# An antibody Fv against a DUF503 domain-containing protein

Target, a DUF503 domain-containing protein from Chloroflexota: MTTVGLLTIELYVPGVTSLKEKRGIVKPLIARVRNQFNVSVAEVEDQDQLGHTVLAVAAVSASPDYVHGLLTRVAESLADWRLDAELVDYQIDLL

Starting Fv (each chain numbered sequentially; H: marks heavy-chain residues, L: light-chain residues, and target residues have no prefix): VH: QVQLQHSGGGLEQPGGSLRISCAASGFDFRFSRMSWVRQAPGKGLQWVSTIIIQSGRTHYADSVRGRFTVSRDTSKNMVYLQMNSLRVEDTALYYCVKVRRREDFWGQGTLVTVSS VL: DIQMTQSPATLSVSPGETVTLSCRASQSIGKGVAWYRHKAGQAPMILVSGASNLASGAPARFSGSGYGTEFTLTITSLQSEDFAVYYCLQRNLLPFTFGQGTKVEVK

Predicted complex (target, then binder):
């Protein structure tokens, strides 16, 4: 059976004064997730807001446990990588 | 489901100290942002402080900066607000809040009264 | 800190009316505003986030709009539970700040 998982991530981006500065923090995080995990990732909300953004990450597998474990590892890894984009909430939904 | 359970509160004199607490469950506390919001009798809502659990980064309203300290204990899923140098205007119902984009969760509130 | 100014301070209206509440930020906050309804004896309830996104569990009669410094909340066909105090909150940048509130009361 096919399982699709969706991870929704809220990031707080302290101390930025422009959208250019924010993108310089957020875009490398997206690229790193895409490079290190077999997932699809995008910025899906608040692209034009200072201080906050929302990422979505999707994965597919025959195993619900594998999908959930993979998306949990994505959230934990992202939280550990940089303090200039702080993880302030996440939720995993199995579809 | 998300639950926020208050404890502490009570009566203090001006210049005194009090600690109030919030126990959290139903979400990954490690990667959360928790806030305190208060409402004085007959007044509006006032944001007091926020702590980002992973980093320990804190933010305070000007009216409480230097007197209040927000902290957490990740092993117990607890948020604390240490209130020092209390003033009469700190009398309020204090709410613990988990802020999300589309859905906020509020505790029941705990009353702090500061009077002579 | 960013100041949020609400108007009017008090609004006296009848059930079934449509009302619009206003909130102004002291500097641009993009869409970084939330609206709350606060009934006496209950915790505040989020109605709208991101200026225009209806919150989970909020009635469909609520809608929000605005960008930058000017924001509105519209309540279509006021119900009995809507006679309450309404707050806007900027939550784009810490520290978060509430407006002073608009009291909607029955005429």
């Amino acid at each position: 059976m096919t399982t699709v998982g969706l991870l929704t991530i809220e990031l707080y981006v302290p101390g930025v004064t422009s959208l250019k500065e924010k993108r310089g923090i957020v875009k490398p995080l997206i690229a790193r997730v895409r490079n290190q995990f077999n997932v699809s990732v995008a910025e899906v909300e608040d692209q034009d807001q200072l201080g906050h953004t929302v990422l979505a990450v999707a994965a597919v597998s025959a195993s619900p446990d594998y999908v959930h474990g993979l998306l949990t590892r994505v959230a934990e890894s992202l939280a550990d990588w940089r303090l200039d984009a702080e993880l302030v909430d996440y939720q995993i939904d199995l579809l | 489901q998300v639950q926020l359970q208050h404890s502490g509160g009570g009566l203090e004199q001006p210049g005194g100290s009090l600690r109030i607490s919030c126990a959290a469950s139903g979400f990954d506390f490690r990667f959360s942002r928790m806030s305190w919001v208060r409402q004085a009798p007959g007044k509006g809502l006032q944001w007091v402080s926020t702590i980002i659990i992973q980093s320990g980064r804190t933010h305070y309203a000007d009216s409480v900066r230097g007197r209040f300290t927000v902290s957490r204990d990740t092993s117990k899923n607890m948020v604390y607000l240490q209130m020092n140098s209390l003033r009469v205007e700190d009398t309020a119902l204090y709410y613990c809040v988990k802020v999300r984009r589309r859905e906020d969760f509020w505790g029941q509130g705990t009353l702090v009264t500061v009077s002579s | 800190d960013i100041q949020m100014t609400q108007s009017p301070a008090t609004l006296s209206v009848s059930p079934g009316e449509t009302v619009t509440l206003s909130c102004r930020a002291s500097q641009s906050i993009g869409k970084g505003v939330a609206w709350y309804r606060h009934k006496a004896g209950q915790a505040p309830m989020i109605l709208v986030s991101g200026a225009s996104n209806l919150a989970s569990g909020a009635p469909a009669r609520f809608s929000g709009s605005g960008y930058g410094t000017e924001f509105t909340l519209t309540i279509t066909s006021l119900q009995s539970e809507d006679f309450a105090v309404y707050y806007c909150l900027q939550r784009n940048l810490l520290p978060f700040t509430f407006g002073q509130g608009t009291k909607v009361e029955v005429k």

All structures and binding changes here are computed, and none is confirmed by measurement.

## CDR-L1 and the heavy chain along the target's sheet

The first mutant is L:G30L, at a CDR-L1 glycine with no stable target contact. Set against the starting design, its predicted binding is far inferior. No reliable binding pose emerges, so contacts offer no explanation, though the loop may need glycine's small size or flexibility.

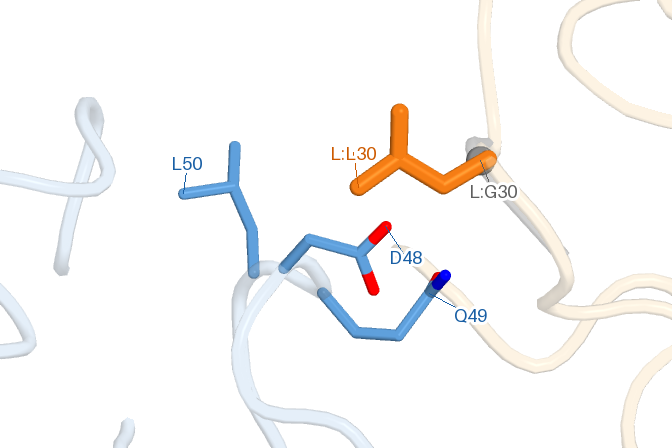
L:G30L overlaid on the earlier pose near D48, Q49 and L50, with the old side chain gray, the new one orange and target residues blue. The close-ups each come from a single predicted structure, whose polar contacts are dashed; only those that persist from model to model count as bonds in the text.

H:F31Y/H:R102L/L:L93F alters three loops. H:F31 rests against E76, A79, L87 and Y90 and makes a backbone hydrogen bond with D89; H:R102 forms a salt bridge with E45; L:L93 grazes G51. Engineered into the starting design, these substitutions greatly loosen predicted binding. The complex cannot be modelled with confidence. A crowded tyrosine hydroxyl or the missing positive charge could contribute, but neither is tested alone.

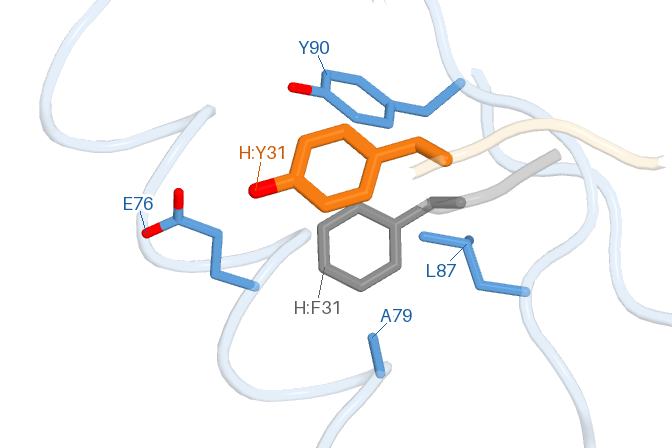
H:F31Y overlaid on the earlier pose, with E76, A79, L87 and Y90.

In H:D28N/H:I52L/H:S55L, the original H:D28 touches and hydrogen-bonds to Y90, H:I52 lies against Y12, E86 and V88, and H:S55 hydrogen-bonds to E86. The combination likely makes a much looser binder. It has no dependable pose either. Leucine cannot replace serine's hydrogen bond to a carboxylate, which is one possible cause among several.

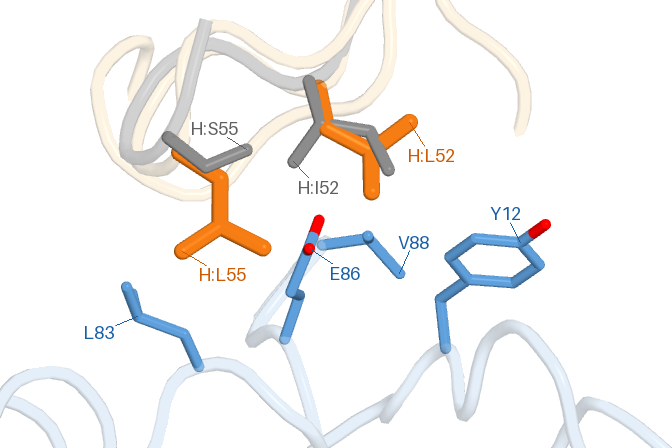
H:I52L and H:S55L overlaid on the earlier pose, with Y12, L83, E86 and V88.

H:S32G removes a CDR-H1 side chain that only brushes L87 and V88. Compared with the starting design, its computed binding is inferior. The glycine makes a backbone hydrogen bond with V88, but those from H:F31 to D89 and H:R33 to V88 disappear. A more flexible loop probably lines up less well with the target strand.

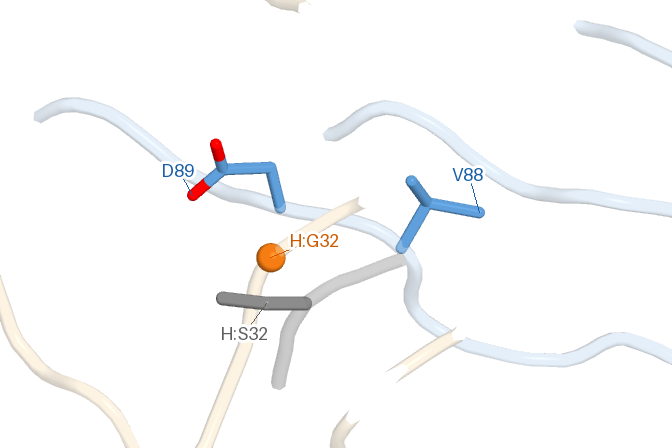
H:S32G beside V88 and D89.

## Around the target's Q49 loop and A79

In H:D104S/L:K31R/L:G32K, the CDR-H3 aspartate has no lasting target contact, and both CDR-L1 residues just reach Q49. Together the substitutions tighten predicted binding, and this mutant becomes the running best. L:K32 forms a salt bridge with D46 and leans on Q49, while H:S104 and L:R31 hold no steady contacts. The new bridge and a more positive net charge plausibly suit this acidic surface, although the credit cannot be divided.

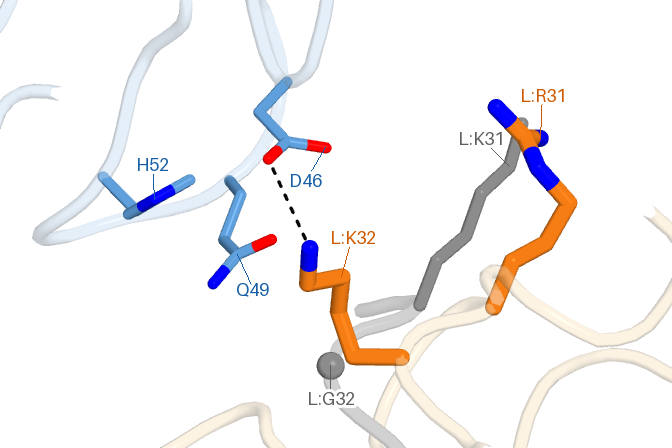
L:G32K and L:K31R with D46, Q49 and H52.

L:N92D places a negative charge in CDR-L3, where the asparagine now skims Q49. It likely makes a far looser binder than the running best. The Fv shifts position, L:D92 hydrogen-bonds to H68, and packing is lost between H:F31 and E76 and between H:S55 and E86. Repulsion from the loop carrying D46 and D48 may be responsible.

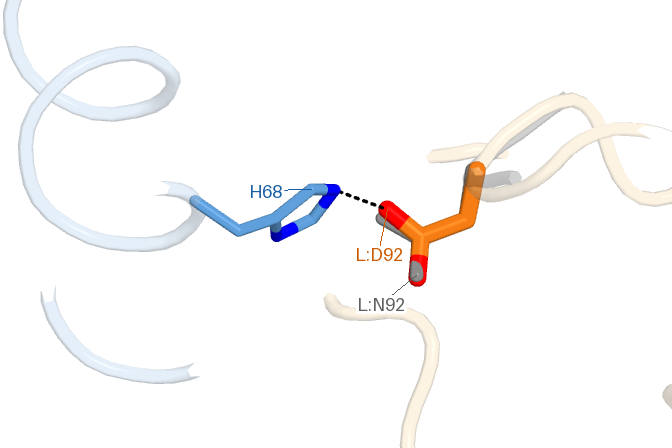
L:N92D with H68, the previous binder overlaid on the new pose.

H:Q54N shortens a CDR-H2 residue that sits against A79 and hydrogen-bonds to the backbones of A79 and L87. Its predicted binding is superior to the running best's, and it is carried forward. The asparagine itself hardly touches A79, so local contacts do not explain the gain. In the light chain, L:R31 gains a salt bridge with D48 and a backbone hydrogen bond to Q49, and L:K32 reaches H52. The shorter side chain may let the whole Fv settle differently.

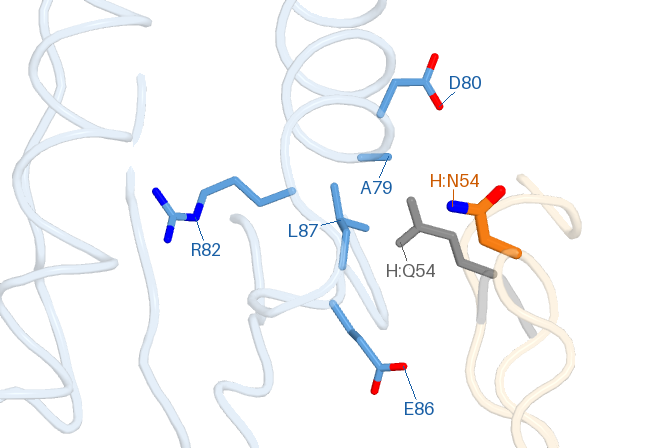
H:Q54N with A79, D80, R82, E86 and L87.

L:N92D is tried in this new background, where the asparagine lightly touches Q49 and L50. It again loosens predicted binding sharply. The aspartate only grazes Q49, and heavy-chain packing against E76, V88 and E86 falls away. The repeated result suggests that a carboxylate is poorly tolerated beside this acidic loop.

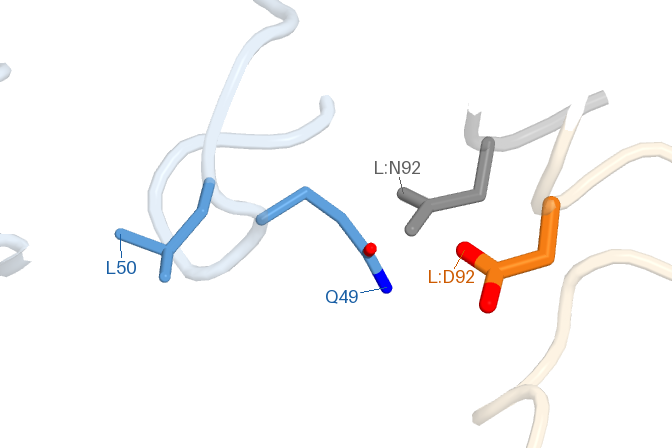
L:N92D beside Q49 and L50.

## Charged and aromatic contacts across the helix and sheet

In H:F31L/H:R57I/L:R31S, the phenylalanine lies against E76, A79, L87 and Y90, H:R57 pairs with E86, and L:R31 engages D48 and Q49. The mutant likely binds much more loosely than the running best. H:L31 no longer reaches L87, H:I57 rests on Y12 instead of E86, and L:S31 loses touch with the target. Giving up both salt bridges along with the aromatic ring probably costs more than the new packing returns.

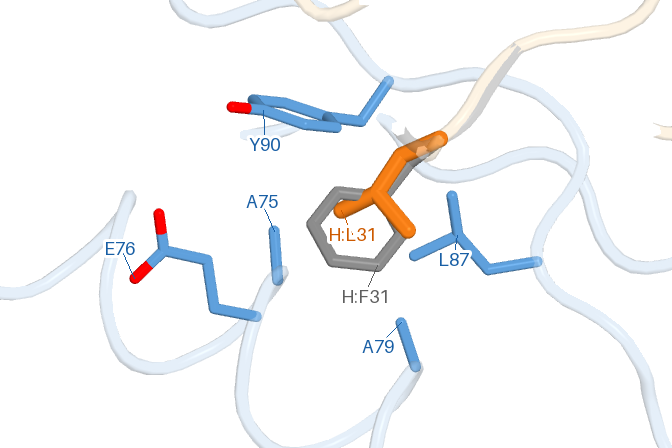
H:F31L with A75, E76, A79, L87 and Y90.

H:S55K/H:R57N/H:R100H changes the serine and arginine that hold E86, plus a CDR-H3 arginine that lies on D89 and Q91 and forms a salt bridge with D89. Against the running best, its modelled binding is far inferior. H:K55 only packs against E86, H:N57 hydrogen-bonds to it, and H:H100 hydrogen-bonds to D89 and Q91. These largely neutral hydrogen bonds seem to be poor replacements for ion pairs, though the substitutions are not separated.

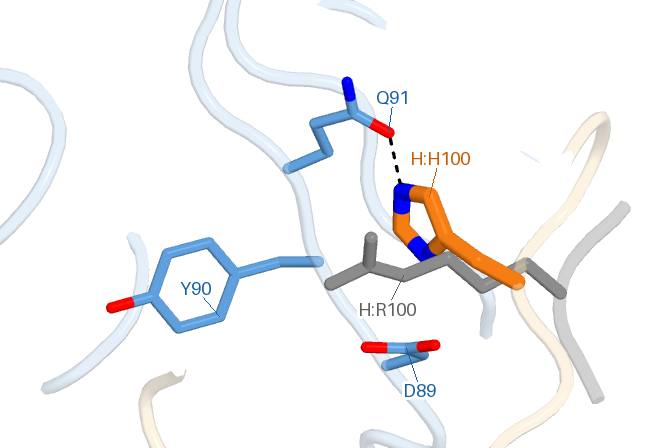
H:R100H with D89, Y90 and Q91.

H:R30W replaces a CDR-H1 arginine that lies against the helix residue E76 and forms a salt bridge with it. In the running best, this greatly loosens predicted binding. The tryptophan finds no stable partner, and the distant H:R102 bridge to E45 and L:R31 bond to Q49 also vanish. A bulky, rigid ring at this polar rim may disturb how the Fv sits.

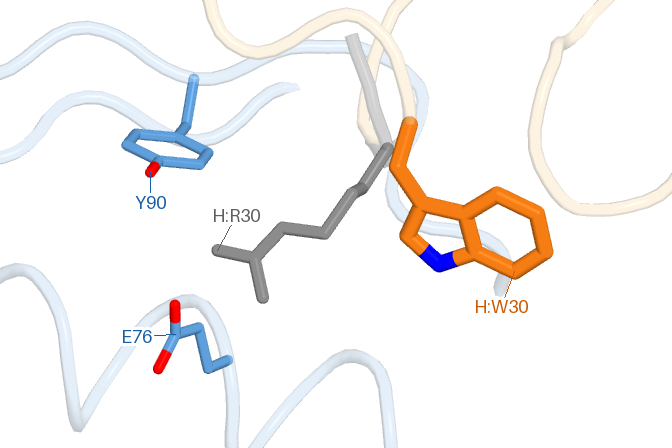
H:R30W near E76 and Y90.

In H:R102K/L:I29Y/L:F96I, the arginine pairs with E45, L:I29 brushes Q49, and L:F96 has no steady target contact. The set likely makes a much looser binder. The pose moves, H:K102 and L:I96 hold no target contacts, and L:Y29 grazes H68 and T72. Lysine does not preserve the E45 bridge here, but the two light-chain size changes could equally have reshaped the loops.

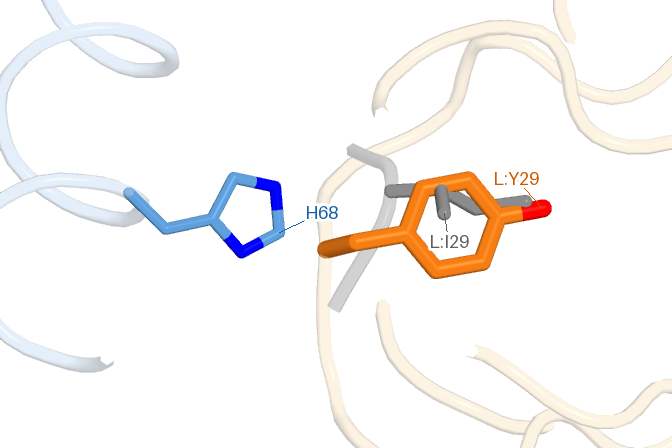
L:I29Y with H68, the previous binder overlaid on the new pose.

H:S32Y/H:R100H/L:G30T changes a serine that skims V88, the arginine paired with D89, and a glycine just touching Q49. Its predicted binding falls far below the running best's. H:Y32 packs against D89 and Y90, but H:H100 makes only glancing contacts and L:T30 none that persist. The Fv shifts, separating H:D28 from Y90 and breaking the H:R30 bridge to E76. The tyrosine may crowd the strand, though all three positions have also changed in earlier unfavorable mutants.

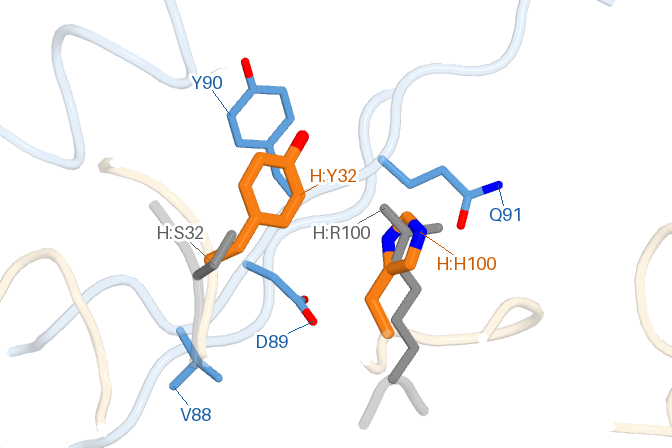
H:R100H and H:S32Y with V88, D89, Y90 and Q91.

H:R100N changes only the arginine that covers D89 and Q91 and pairs with D89. Introduced into the running best, it severely loosens predicted binding. Asparagine scarcely reaches either residue, and the bridges from H:R102 to E45 and L:R31 to D48 are lost too. This position appears to need both length and positive charge, consistent with the histidine mutants.

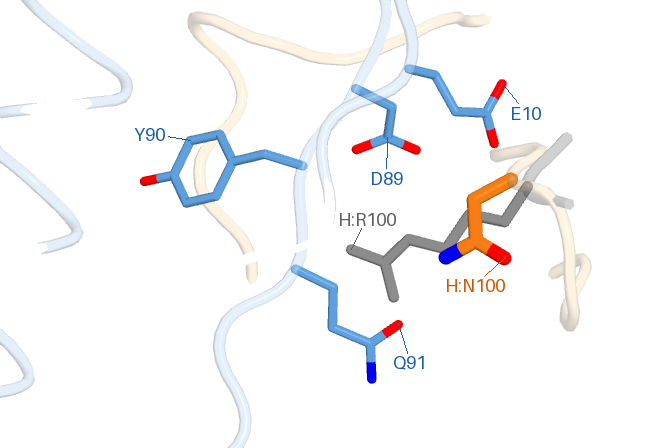
H:R100N with E10, D89, Y90 and Q91.

In H:R33G/H:E103L/L:R31Y, H:R33 pairs with E10 and meets V88 through both packing and a backbone hydrogen bond. H:E103 grazes Q91, and L:R31 engages D48 and Q49. The result is likely a far looser binder. H:G33 keeps only the backbone bond, H:L103 has no stable contact, and L:Y31 hydrogen-bonds to D46 and lies against D46 and Q49. Lost side-chain packing on V88 may contribute, as may the loss of the H:R102 bridge to E45.

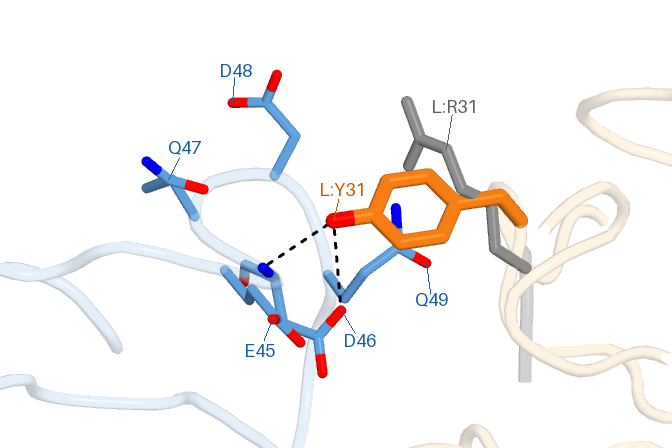
L:R31Y with E45, D46, Q47, D48 and Q49.

## The binder's contacts with V88, E76 and Q49

H:R33M changes only the arginine that pairs with E10 and rests on V88. Its predicted binding is superior, and it becomes the running best. Methionine gives up the salt bridge but keeps both the packing and the backbone hydrogen bond with V88, while L:N92 gains a hydrogen bond to H52. A flexible nonpolar chain probably suits the valine surface and avoids partly burying a charge. Glycine could offer no such packing.

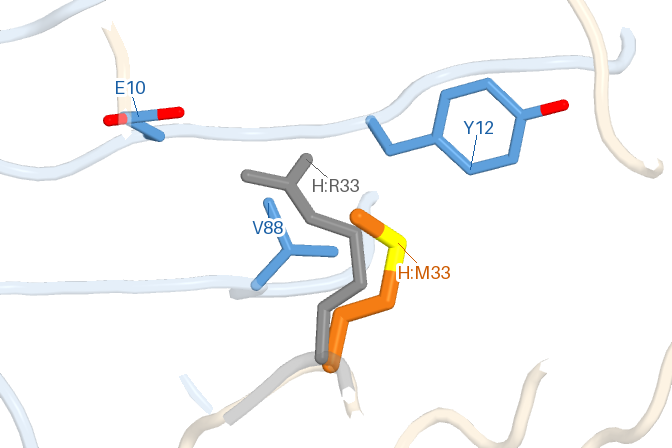
H:R33M with E10, Y12 and V88.

H:R30Q neutralizes the arginine that lies against E76 and pairs with it. The substitution roughly preserves predicted binding and is not kept. Glutamine makes no lasting target contact, and H:D28 comes close to the like-charged E76. The salt bridge therefore seems dispensable, which points to bulk as tryptophan's more likely problem here.

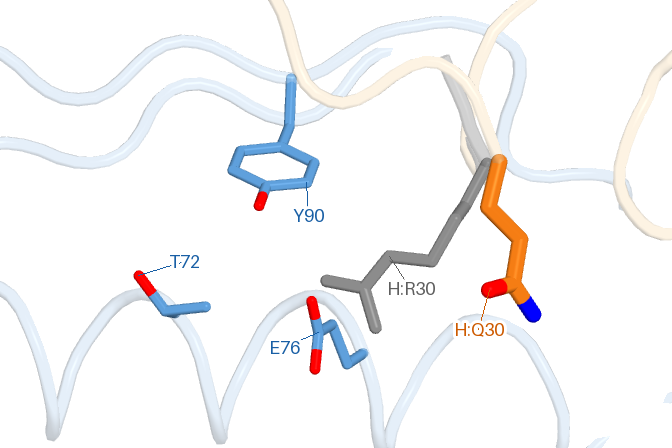
H:R30Q with T72, E76 and Y90.

L:I29N changes a residue that now hydrogen-bonds to Q49 through its backbone. It likely makes the binder neither tighter nor looser, so the running best stands. Asparagine keeps the same bond, presumably because the side chain takes no part in it.

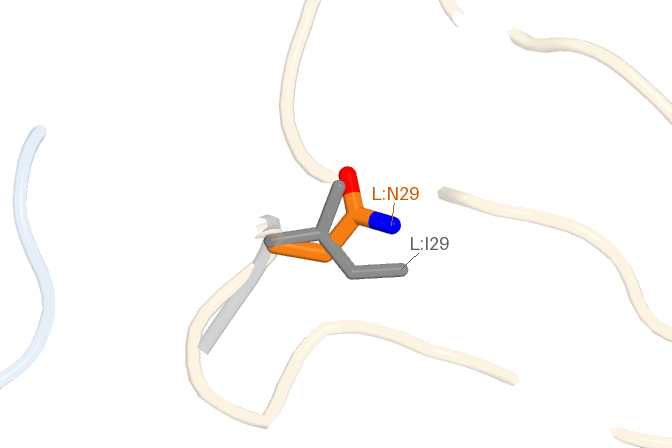
L:I29N, with no target residue close enough to be drawn.

## The whole interface

The best design overall carries H:R33M/H:Q54N/H:D104S/L:K31R/L:G32K. Its modelled interface is confident, and its predicted binding is far better than the starting design's.

Final Fv: VH: QVQLQHSGGGLEQPGGSLRISCAASGFDFRFSMMSWVRQAPGKGLQWVSTIIINSGRTHYADSVRGRFTVSRDTSKNMVYLQMNSLRVEDTALYYCVKVRRRESFWGQGTLVTVSS VL: DIQMTQSPATLSVSPGETVTLSCRASQSIGRKVAWYRHKAGQAPMILVSGASNLASGAPARFSGSGYGTEFTLTITSLQSEDFAVYYCLQRNLLPFTFGQGTKVEVK

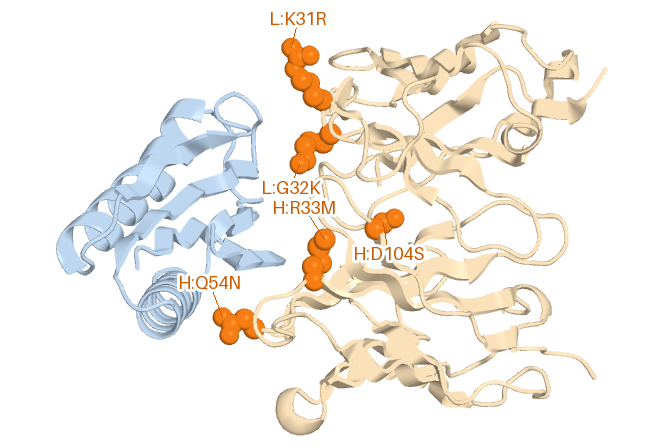
The final complex, with the target pale blue, the binder pale orange and side chains that differ from the start as orange spheres.

The predictions favor positive side chains facing the target's acidic residues. The clearest case is arginine at H:100, against D89. The final model also pairs H:K98 with D89, H:R101 and H:R102 with E45, H:R57 with E86, and L:K32 with D46, although none of these is tested singly. Not every salt bridge matters: H:30 tolerates glutamine, and H:33 does better with methionine packed on V88.

Around that contact, the models favor keeping the backbone hydrogen bond to V88, serine at H:32, and H:F31 against E76, A79 and Y90. Short polar residues suit the tip of CDR-H2, where H:N54 finally hydrogen-bonds to D80 and the A79 backbone, and H:S55 to E86. In the light chain, the neutral amide of L:N92 suits Q49 and H52, while L:29 and L:31 hold Q49 through their backbones.

The predictions argue against a negative charge at L:92, a bulky ring at H:30, a short neutral residue at H:100, glycine at H:32, and a larger residue in place of L:G30.